Client: What is the target, and where is the site?

Consultant: It is a bacterial Fido domain-containing protein. The site is mostly helical, a largely hydrophobic surface with charged residues around it.

Client: The target sequence is: MMRYLTVEEVILIHEYVLQLYGGVPGIRSIALLESAVHRPVTSFGGSDLYLSVFDKSASLIHAIIKNHPFVDGNKRTAIVSGIVFLRMNKYKLVVSEKRLIKLALDIADSEISLDDLSEFLKSYSVFK

The starting binder, a 63-residue minibinder, is: SELLDLAKQLVPSNKDALGLAVLYYYYIVNGIINDPDATPEEKKTAKEVFEKLFKAYEERRKQ

Predicted structure:
Amino acid sequence: MMRYLTVEEVILIHEYVLQLYGGVPGIRSIALLESAVHRPVTSFGGSDLYLSVFDKSASLIHAIIKNHPFVDGNKRTAIVSGIVFLRMNKYKLVVSEKRLIKLALDIADSEISLDDLSEFLKSYSVFK
Amino acid sequence: SELLDLAKQLVPSNKDALGLAVLYYYYIVNGIINDPDATPEEKKTAKEVFEKLFKAYEERRKQ
């Protein structure tokens, strides 16, 4: 059974990101945060829009970056949230932080699609 | 370094999202410490940042 992050868990991850990297605390929009955190369980016509663990993790990362729900730390919060989501579901992402930050920038600049992000996560994950 | 040794023994369940986040950062910091191209200053900074994070995580668990 798939384990999902709650809004509270993402907020706590964001607090850790700020402790590590600094930045201004705060949530710009609770509604945008809730929308992003719940994106992996989005359904249409009774079926999940995002099927695989990698599609779901990609949707979470993408939504946090695009919705920009925090004042600071959105990219890093998105990346860590995606990694934690995969790990809760028994996948360890094996890729450098530098490469993940580049990926987050490409998402923000619309240089990478959701499908490409999902394939990236799949290619660099190992089952635990 | 003592906090890093403790962190490698961390076995968070899949229900402990914050523990899993700390474990991710442990692996990041450990990679920097073992990187022959990282400067002594970079290694020191990575250790200090992680120790602050691990201490905050430990404090939260005790509440």
């Amino acid at each position: 059974m798939m384990r999902y992050l709650t809004v509270e868990e993402v907020i706590l991850i964001h607090e850790y990101v700020l402790q590590l990297y600094g930045g201004v605390p705060g949530i710009r929009s609770i509604a945008l945060l809730e929308s992003a955190v719940h994106r992996p369980v989005t359904s249409f016509g009774g079926s999940d829009l995002y099927l695989s663990v990698f599609d779901k993790s990609a949707s979470l990362i993408h939504a946090i970056i695009k919705n920009h729900p925090f004042v600071d730390g959105n990219k890093r919060t998105a990346i860590v949230s995606g990694i934690v989501f995969l790990r809760m579901n028994k996948y360890k992402l094996v890729v450098s932080e530098k490469r993940l930050i580049k990926l987050a920038l490409d998402i923000a600049d619309s240089e990478i699609s959701l499908d490409d992000l999902s394939e990236f996560l799949k290619s660099y994950s190992v089952f635990k | 370094s003592e906090l890093l040794d403790l962190a490698k023994q961390l076995v968070p369940s899949n229900k402990d999202a914050l523990g899993l986040a700390v474990l991710y950062y442990y692996y990041i910091v450990n990679g920097i410490i073992n990187d022959p191209d990282a400067t002594p200053e970079e290694k020191k900074t990575a250790k200090e940042v992680f120790e602050k994070l691990f201490k905050a995580y430990e404090e939260r668990r005790k509440q």

How do they meet?

Consultant: All structures and binding outcomes here are computed, not measured. The binder's second helix lies across target Leu12, Ile13, Tyr16, Val80, Ile83 and Val84, while its third helix covers target Tyr16 and Leu20.

Client: Does binding survive Ala17→Met in the binder intact?

Consultant: No, it is predicted to weaken sharply. Ala17 sits in the second helix against target Glu9. The mutant has no reliable modelled placement, so contacts cannot explain the loss.

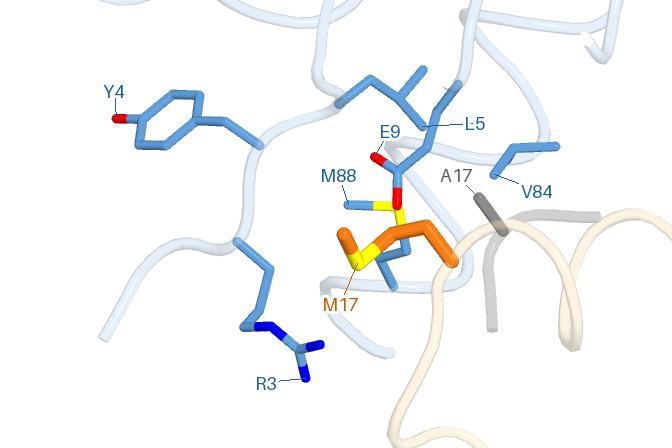
Ala17→Met near target Glu9 and Met88, with the old side chain gray, the new one orange and target residues blue. Each close-up shows one of several predicted models, with close polar atoms joined by dashes; the text follows the consensus of the predictions, so the two can differ.

Client: Rate Ala21→Asp, Tyr25→Val and Leu53→Ile together.

Consultant: Very harmful, the prediction says. Binder Ala21 grazes target Ile13, Tyr16, Val80 and Val84, while binder Tyr25 and Leu53 both meet target Leu20. The mutant's position is uncertain. Burying aspartate among hydrophobic residues could be costly, but no substitution is isolated.

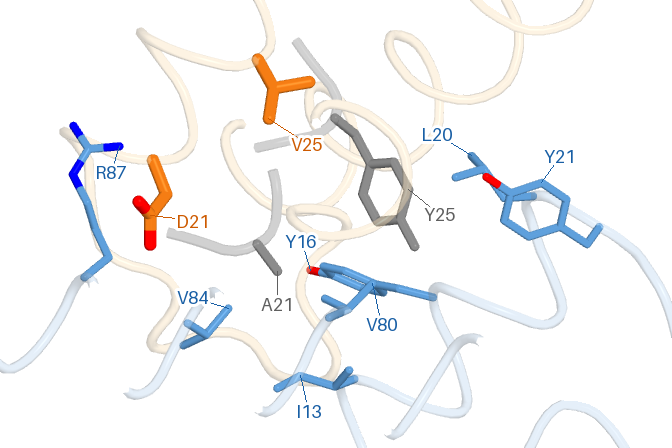
Tyr25→Val and Ala21→Asp, laid onto the earlier pose, near target Ile13, Tyr16, Leu20 and Val84.

Client: Would ordering Asn14→Leu, Leu18→Tyr, Ala21→Leu and Tyr25→Phe give me a better binder?

Consultant: No, a worse one is expected. Binder Asn14, in a loop, hydrogen-bonds to the backbone of target Met88, which a leucine side chain cannot do. The other positions face the hydrophobic surface around target Tyr16. Without a dependable model, blame stays unassigned.

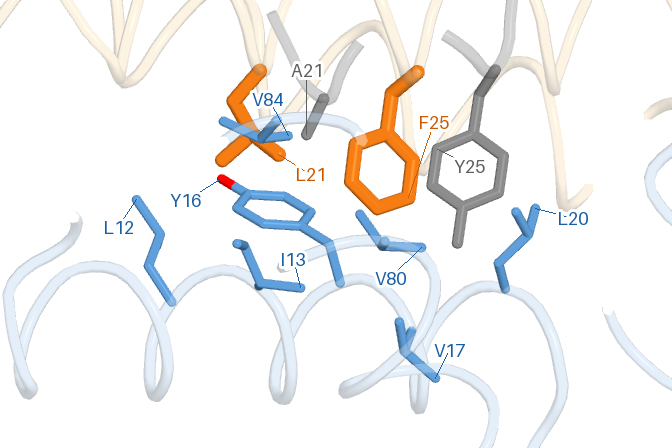
Tyr25→Phe and Ala21→Leu near target Ile13, Tyr16, Leu20 and Val84.

Client: Would the Leu18→Tyr, Leu20→Ala mutant bind less well than the best design so far?

Consultant: Yes, much less well in the prediction. Binder Leu18 rests on target Leu12, Ile13 and Tyr16, and binder Leu20 on target Val84, Arg87 and Met88. Both contact patches change at once, and no convincing complex emerges to show which matters.

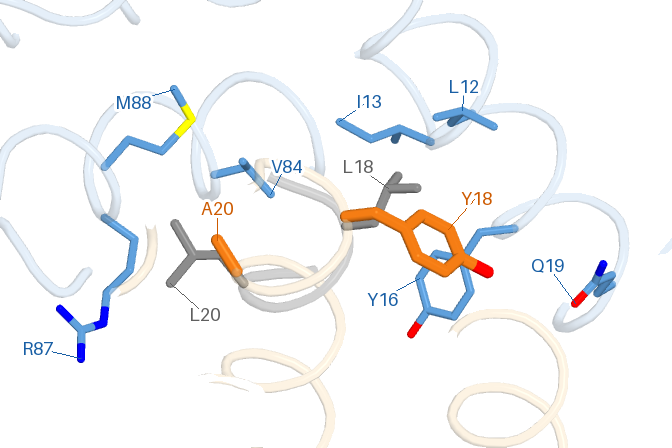
Leu18→Tyr and Leu20→Ala near target Leu12, Tyr16, Val84 and Arg87.

Client: Does binding survive Arg60→Leu?

Consultant: No, predicted binding falls steeply. Binder Arg60, late in the third helix, leans on target Leu12. Leucine looks a reasonable partner for that residue, yet the mutant cannot be placed with confidence, and the contacts offer no reason.

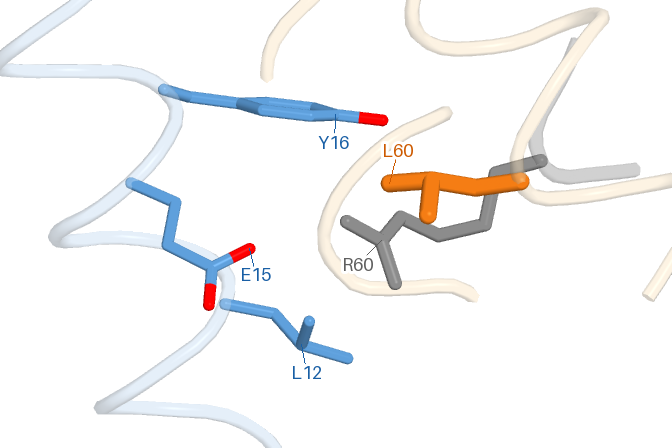
Arg60→Leu, laid onto the earlier pose, near target Leu12, Glu15 and Tyr16.

Client: How do you rate Leu20→Ala with Ala21→Leu?

Consultant: Beneficial, by prediction, making this the best design so far. Binder Leu21 nestles against target Ile13, Tyr16 and Val84, which alanine only skimmed. Binder Ala20 keeps target Val84 and Arg87 but releases Met88. Binder Leu23 now reaches target Arg87, while binder Leu18 loses contact with target Leu12 and Tyr16. Each substitution appeared earlier in a weaker mutant, so moving bulk from position 20 to 21 may work as a pair.

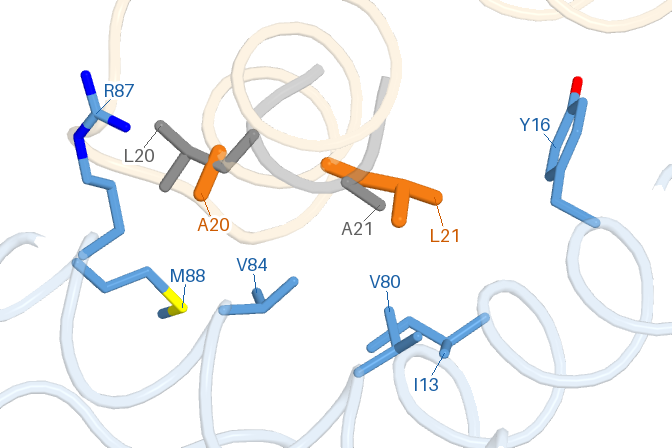
Leu20→Ala and Ala21→Leu near target Ile13, Tyr16, Val84 and Arg87.

Client: Would adding Asp16→Gln give me a better binder than I have now?

Consultant: No, the computed result is far worse. Binder Asp16 only brushes target Arg3 and Met88. Removing a negative charge near that arginine may matter, though the mutant yields no trustworthy arrangement to confirm it.

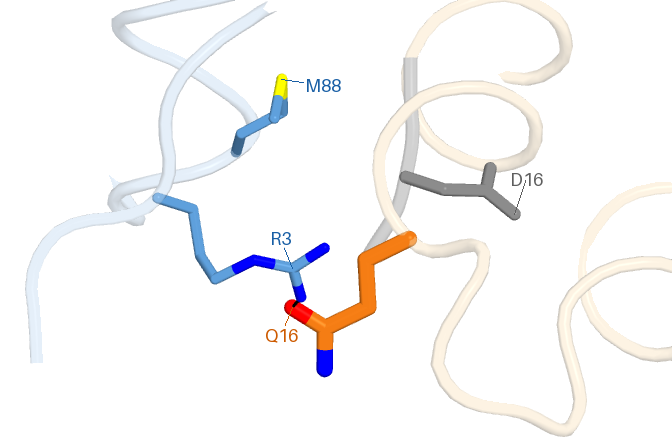
Asp16→Gln beside target Arg3 and Met88.

Client: Would the Tyr25→Phe mutant bind less well?

Consultant: No, it is predicted to bind better, and we carry it forward. Binder Tyr25 hydrogen-bonds to the backbone of target Tyr16 and Val17. Phenylalanine gives up those bonds but keeps the ring against target Tyr16 and Leu20. Presumably the hydroxyl does not repay the cost of shedding water in this hydrophobic spot.

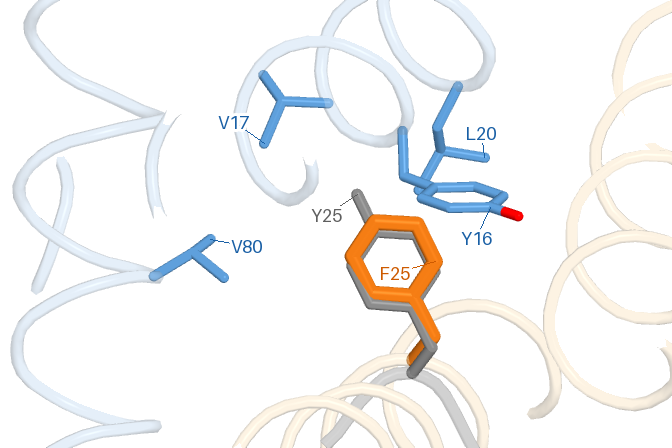
Tyr25→Phe among target Tyr16, Val17, Leu20 and Val80.

Client: Does binding come through Val49→Thr intact?

Consultant: No, it weakens greatly in the model. At binder position 49, in the third helix, both side chains touch target Gln19 and Leu20, as their similar shapes suggest. Binder Leu21 loses target Tyr16, but that hardly explains so large a drop.

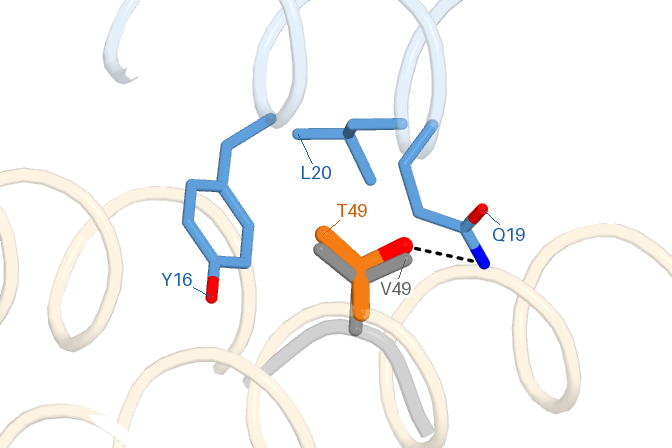
Val49→Thr near target Tyr16, Gln19 and Leu20.

Client: Rate Leu18→Tyr, Leu21→Arg, Tyr24→Trp and Lys52→Met as a set.

Consultant: Predicted to be very harmful. Binder Leu18 and Lys52 are marginal contacts, but Leu21 fills a hydrophobic patch and Tyr24 lies against target Val80 and Ile83. A buried charge or a larger ring might disrupt that center, though the mutant's placement is too uncertain to tell.

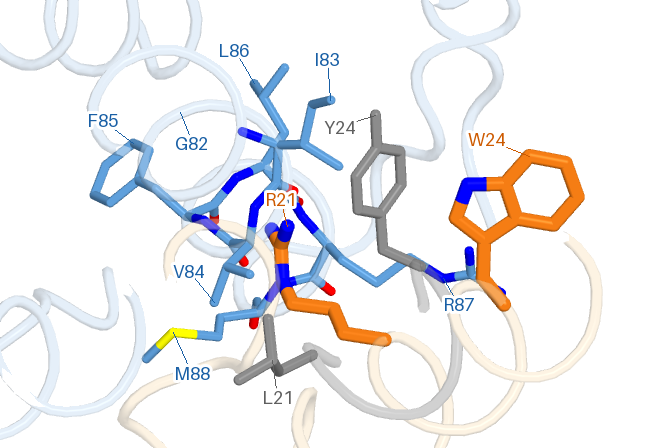
Tyr24→Trp and Leu21→Arg, laid onto the earlier pose, near target Ile83, Val84 and Arg87.

Client: Should I order Leu21→Ser, Tyr24→Trp, Val49→Asn and Lys52→Asp for better binding?

Consultant: No, expect a far worse binder, again without a credible complex. Serine and asparagine would offer less hydrophobic surface to target Ile13 and Leu20, respectively, and aspartate reverses a charge near target Gln19. Tryptophan appears in both of these mutants but never alone, so its role is unresolved.

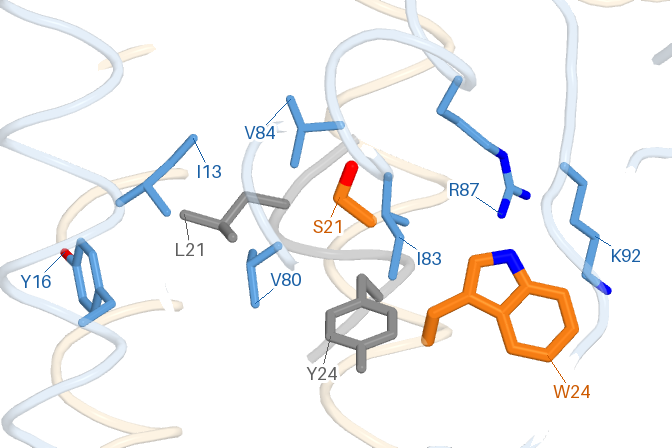
Tyr24→Trp and Leu21→Ser, laid onto the earlier pose, near target Ile13, Val80, Ile83 and Val84.

Client: Would Asn14→Ile with Ala17→Leu bind less well than the best design so far?

Consultant: Yes, less well by prediction. Binder Ile14 finds no lasting contact where asparagine grazed target Arg87 and Met88. Binder Leu17 keeps target Glu9 but trades Met88 for Ile13. Binder Lys52 gains a hydrogen bond to target Gln19, while the backbone of binder Lys15 loses one to target Arg3. The loop may be less well anchored.

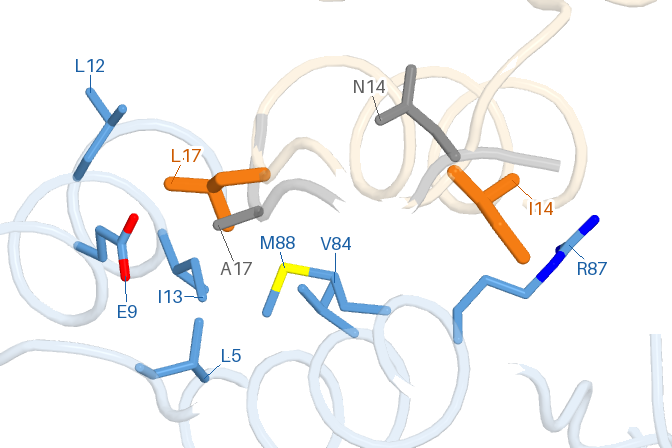
Ala17→Leu and Asn14→Ile near target Glu9, Ile13, Arg87 and Met88.

Client: Does binding survive Ala20→Glu with Tyr24→Met?

Consultant: Not intact; it is predicted to weaken. Binder Glu20 forms salt bridges with target Arg87 and Lys128 but leaves Val84, and binder Met24 keeps target Val80 and Ile83. Binder Leu21, Leu23 and Ile28 lose target Tyr16, Arg87 and Glu97, respectively. The new charge pairs apparently do not compensate for the looser fit.

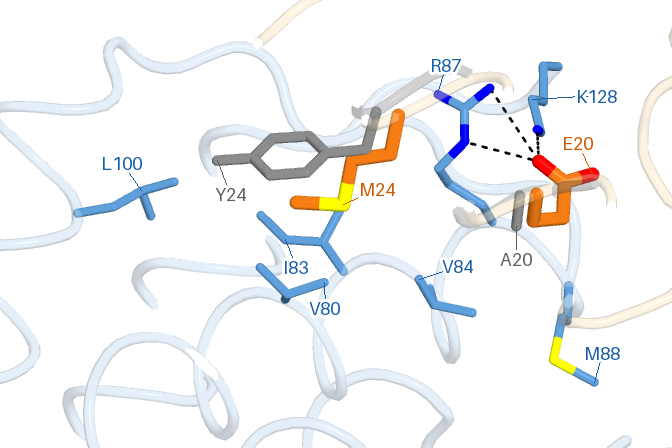
Ala20→Glu and Tyr24→Met near target Val80, Ile83, Arg87 and Lys128.

Client: How would you rate Ala17→Tyr with Ile28→Arg?

Consultant: Very harmful, most likely, according to the model. Binder Tyr17 adds target Leu5, Leu12, Ile13 and Val84, and hydrogen-bonds to the target's Glu9 backbone. Binder Arg28 turns simple contact with target Glu97 into a salt bridge and hydrogen-bonds to target Tyr21. Binder Leu21 loses target Tyr16, perhaps through a shifted helix, but these mostly richer contacts do not explain the decline.

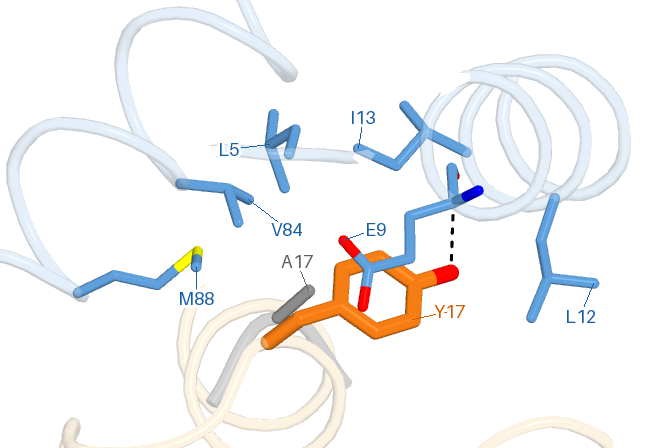
Ala17→Tyr among target Leu5, Glu9, Leu12, Ile13, Val84 and Met88.

Client: Would ordering Ala17→Met, Leu23→Glu, Val49→Thr and Arg60→Leu give me a better binder?

Consultant: Yes, a better one is predicted, and all four stay. Binder Met17 keeps target Glu9 and Met88 and adds Leu12 and Ile13, a plausible fit for a flexible hydrophobic chain. Binder Glu23 adds a salt bridge to target Arg87, and binder Asp16 gains one with target Arg3. Thr49 keeps valine's contacts, and position 60 makes no steady contact either way.

Met17, Thr49 and Leu60 each hurt predicted binding alone in earlier designs, so context seems to matter. Glu23 is never tried separately and cannot take sole credit.

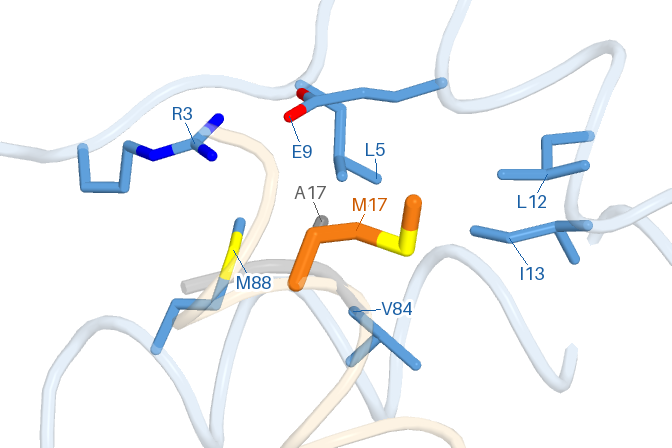
Ala17→Met near target Glu9, Leu12, Ile13 and Met88.

Client: Would the Ile28→Asn, Ala56→Val mutant bind less well?

Consultant: Yes, far less well in the calculation. Binder Asn28 replaces isoleucine's close packing against target Glu97 with hydrogen bonds to Tyr21 and Glu97. Position 56 still only skims target Tyr16, and binder Asp16 loses target Arg3 and Met88. Together with the Arg28 mutant, this suggests position 28 prefers a hydrophobic residue, though neither change is isolated.

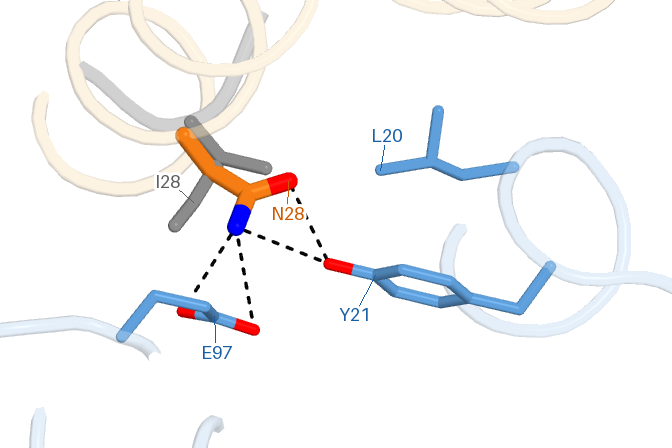
Ile28→Asn near target Leu20, Tyr21 and Glu97.

Client: Does binding hold up after Glu23→Gln with Ile32→Phe?

Consultant: No, modelled binding drops a long way. Binder Gln23 hydrogen-bonds to target Arg87, but the salt bridge goes. Binder Phe32 presses on target Leu20 and Tyr21, where isoleucine had just a light touch on Leu20. Binder Phe25 loses target Val17, and binder Lys52 its bond to target Gln19. Lost charge or added bulk could be responsible.

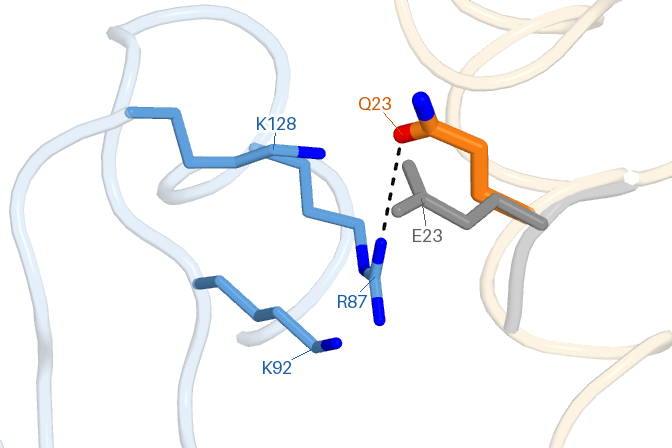
Glu23→Gln near target Arg87, Lys92 and Lys128.

Client: Rate Leu18→Tyr, Ile28→Leu and Ala56→Arg together.

Consultant: Beneficial in the prediction, so all three are kept. Binder Tyr18 lies against target Leu12 and Tyr16, where leucine only grazed Leu12. Binder Leu28 keeps target Glu97 and adds Leu20, while Arg56 remains at the fringe of target Tyr16. Binder Tyr27 also gains a hydrogen bond to the target's Glu97 backbone. Fuller packing along the helix may explain the gain, though Tyr18 also appeared in weaker mutants.

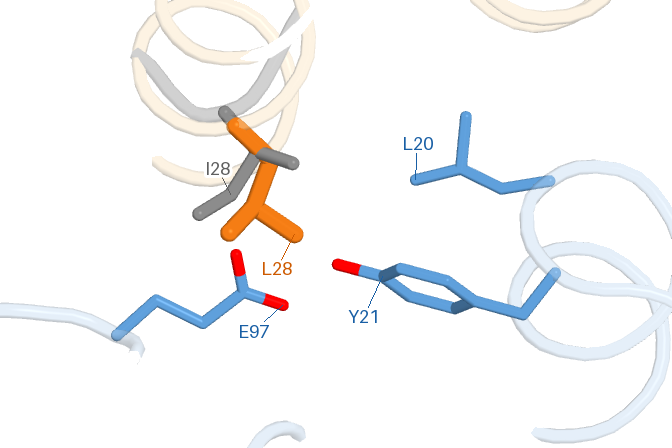
Ile28→Leu near target Leu20, Tyr21 and Glu97.

Client: Would ordering Met17→Gln with Arg56→Gln improve on that?

Consultant: No, it is expected to bind far worse, and its placement becomes unreliable. Binder Met17 contacts target Glu9, Leu12, Ile13 and Met88, while Arg56 is peripheral. A polar amide in methionine's mostly hydrophobic surroundings is the likelier cause, but that is an inference.

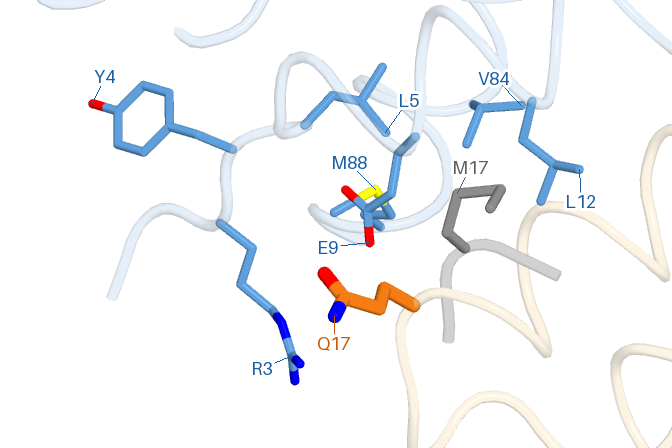
Met17→Gln near target Glu9, Leu12, Val84 and Met88.

Client: Which design is best overall?

Consultant: The one completed by Leu18→Tyr, Ile28→Leu and Ala56→Arg. It also carries Ala17→Met, Leu20→Ala, Ala21→Leu, Leu23→Glu, Tyr25→Phe, Val49→Thr and Arg60→Leu. Its interface is modelled with confidence, and it is predicted to bind far better than the start.

Its sequence is: SELLDLAKQLVPSNKDMYGALVEYFYYLVNGIINDPDATPEEKKTAKETFEKLFKRYEELRKQ

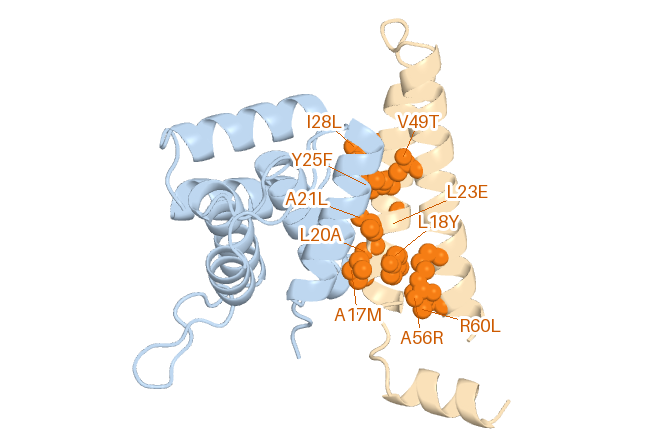
The whole final complex, with the target pale blue, the binder pale orange and side chains that differ from the start as orange spheres.

Client: What does this target want from a binder?

Consultant: The predictions favor a continuous hydrophobic face on the second helix. Binder Met17 and Tyr18 cover the region around target Leu12, and Leu21, paired with a small Ala20, fills the patch at target Ile13, Tyr16 and Val84. Binder Tyr24 covers target Val80 and Ile83, while Phe25 and Leu28 meet target Leu20. Phenylalanine over tyrosine at position 25 is the one gain traced to a single substitution. From the third helix, Thr49, Lys52 and Leu53 cover target Tyr16, Gln19 and Leu20.

At the rim, they favor acidic residues, with binder Asp16 facing target Arg3 and binder Glu23 facing target Arg87. They argue against neutralizing those acids or putting polar or charged side chains at binder positions 17, 21 and 28, although most of that evidence comes from combined substitutions. Avoid choosing by added hydrogen bonds or salt bridges alone, since several mutants gain them while predicted binding falls.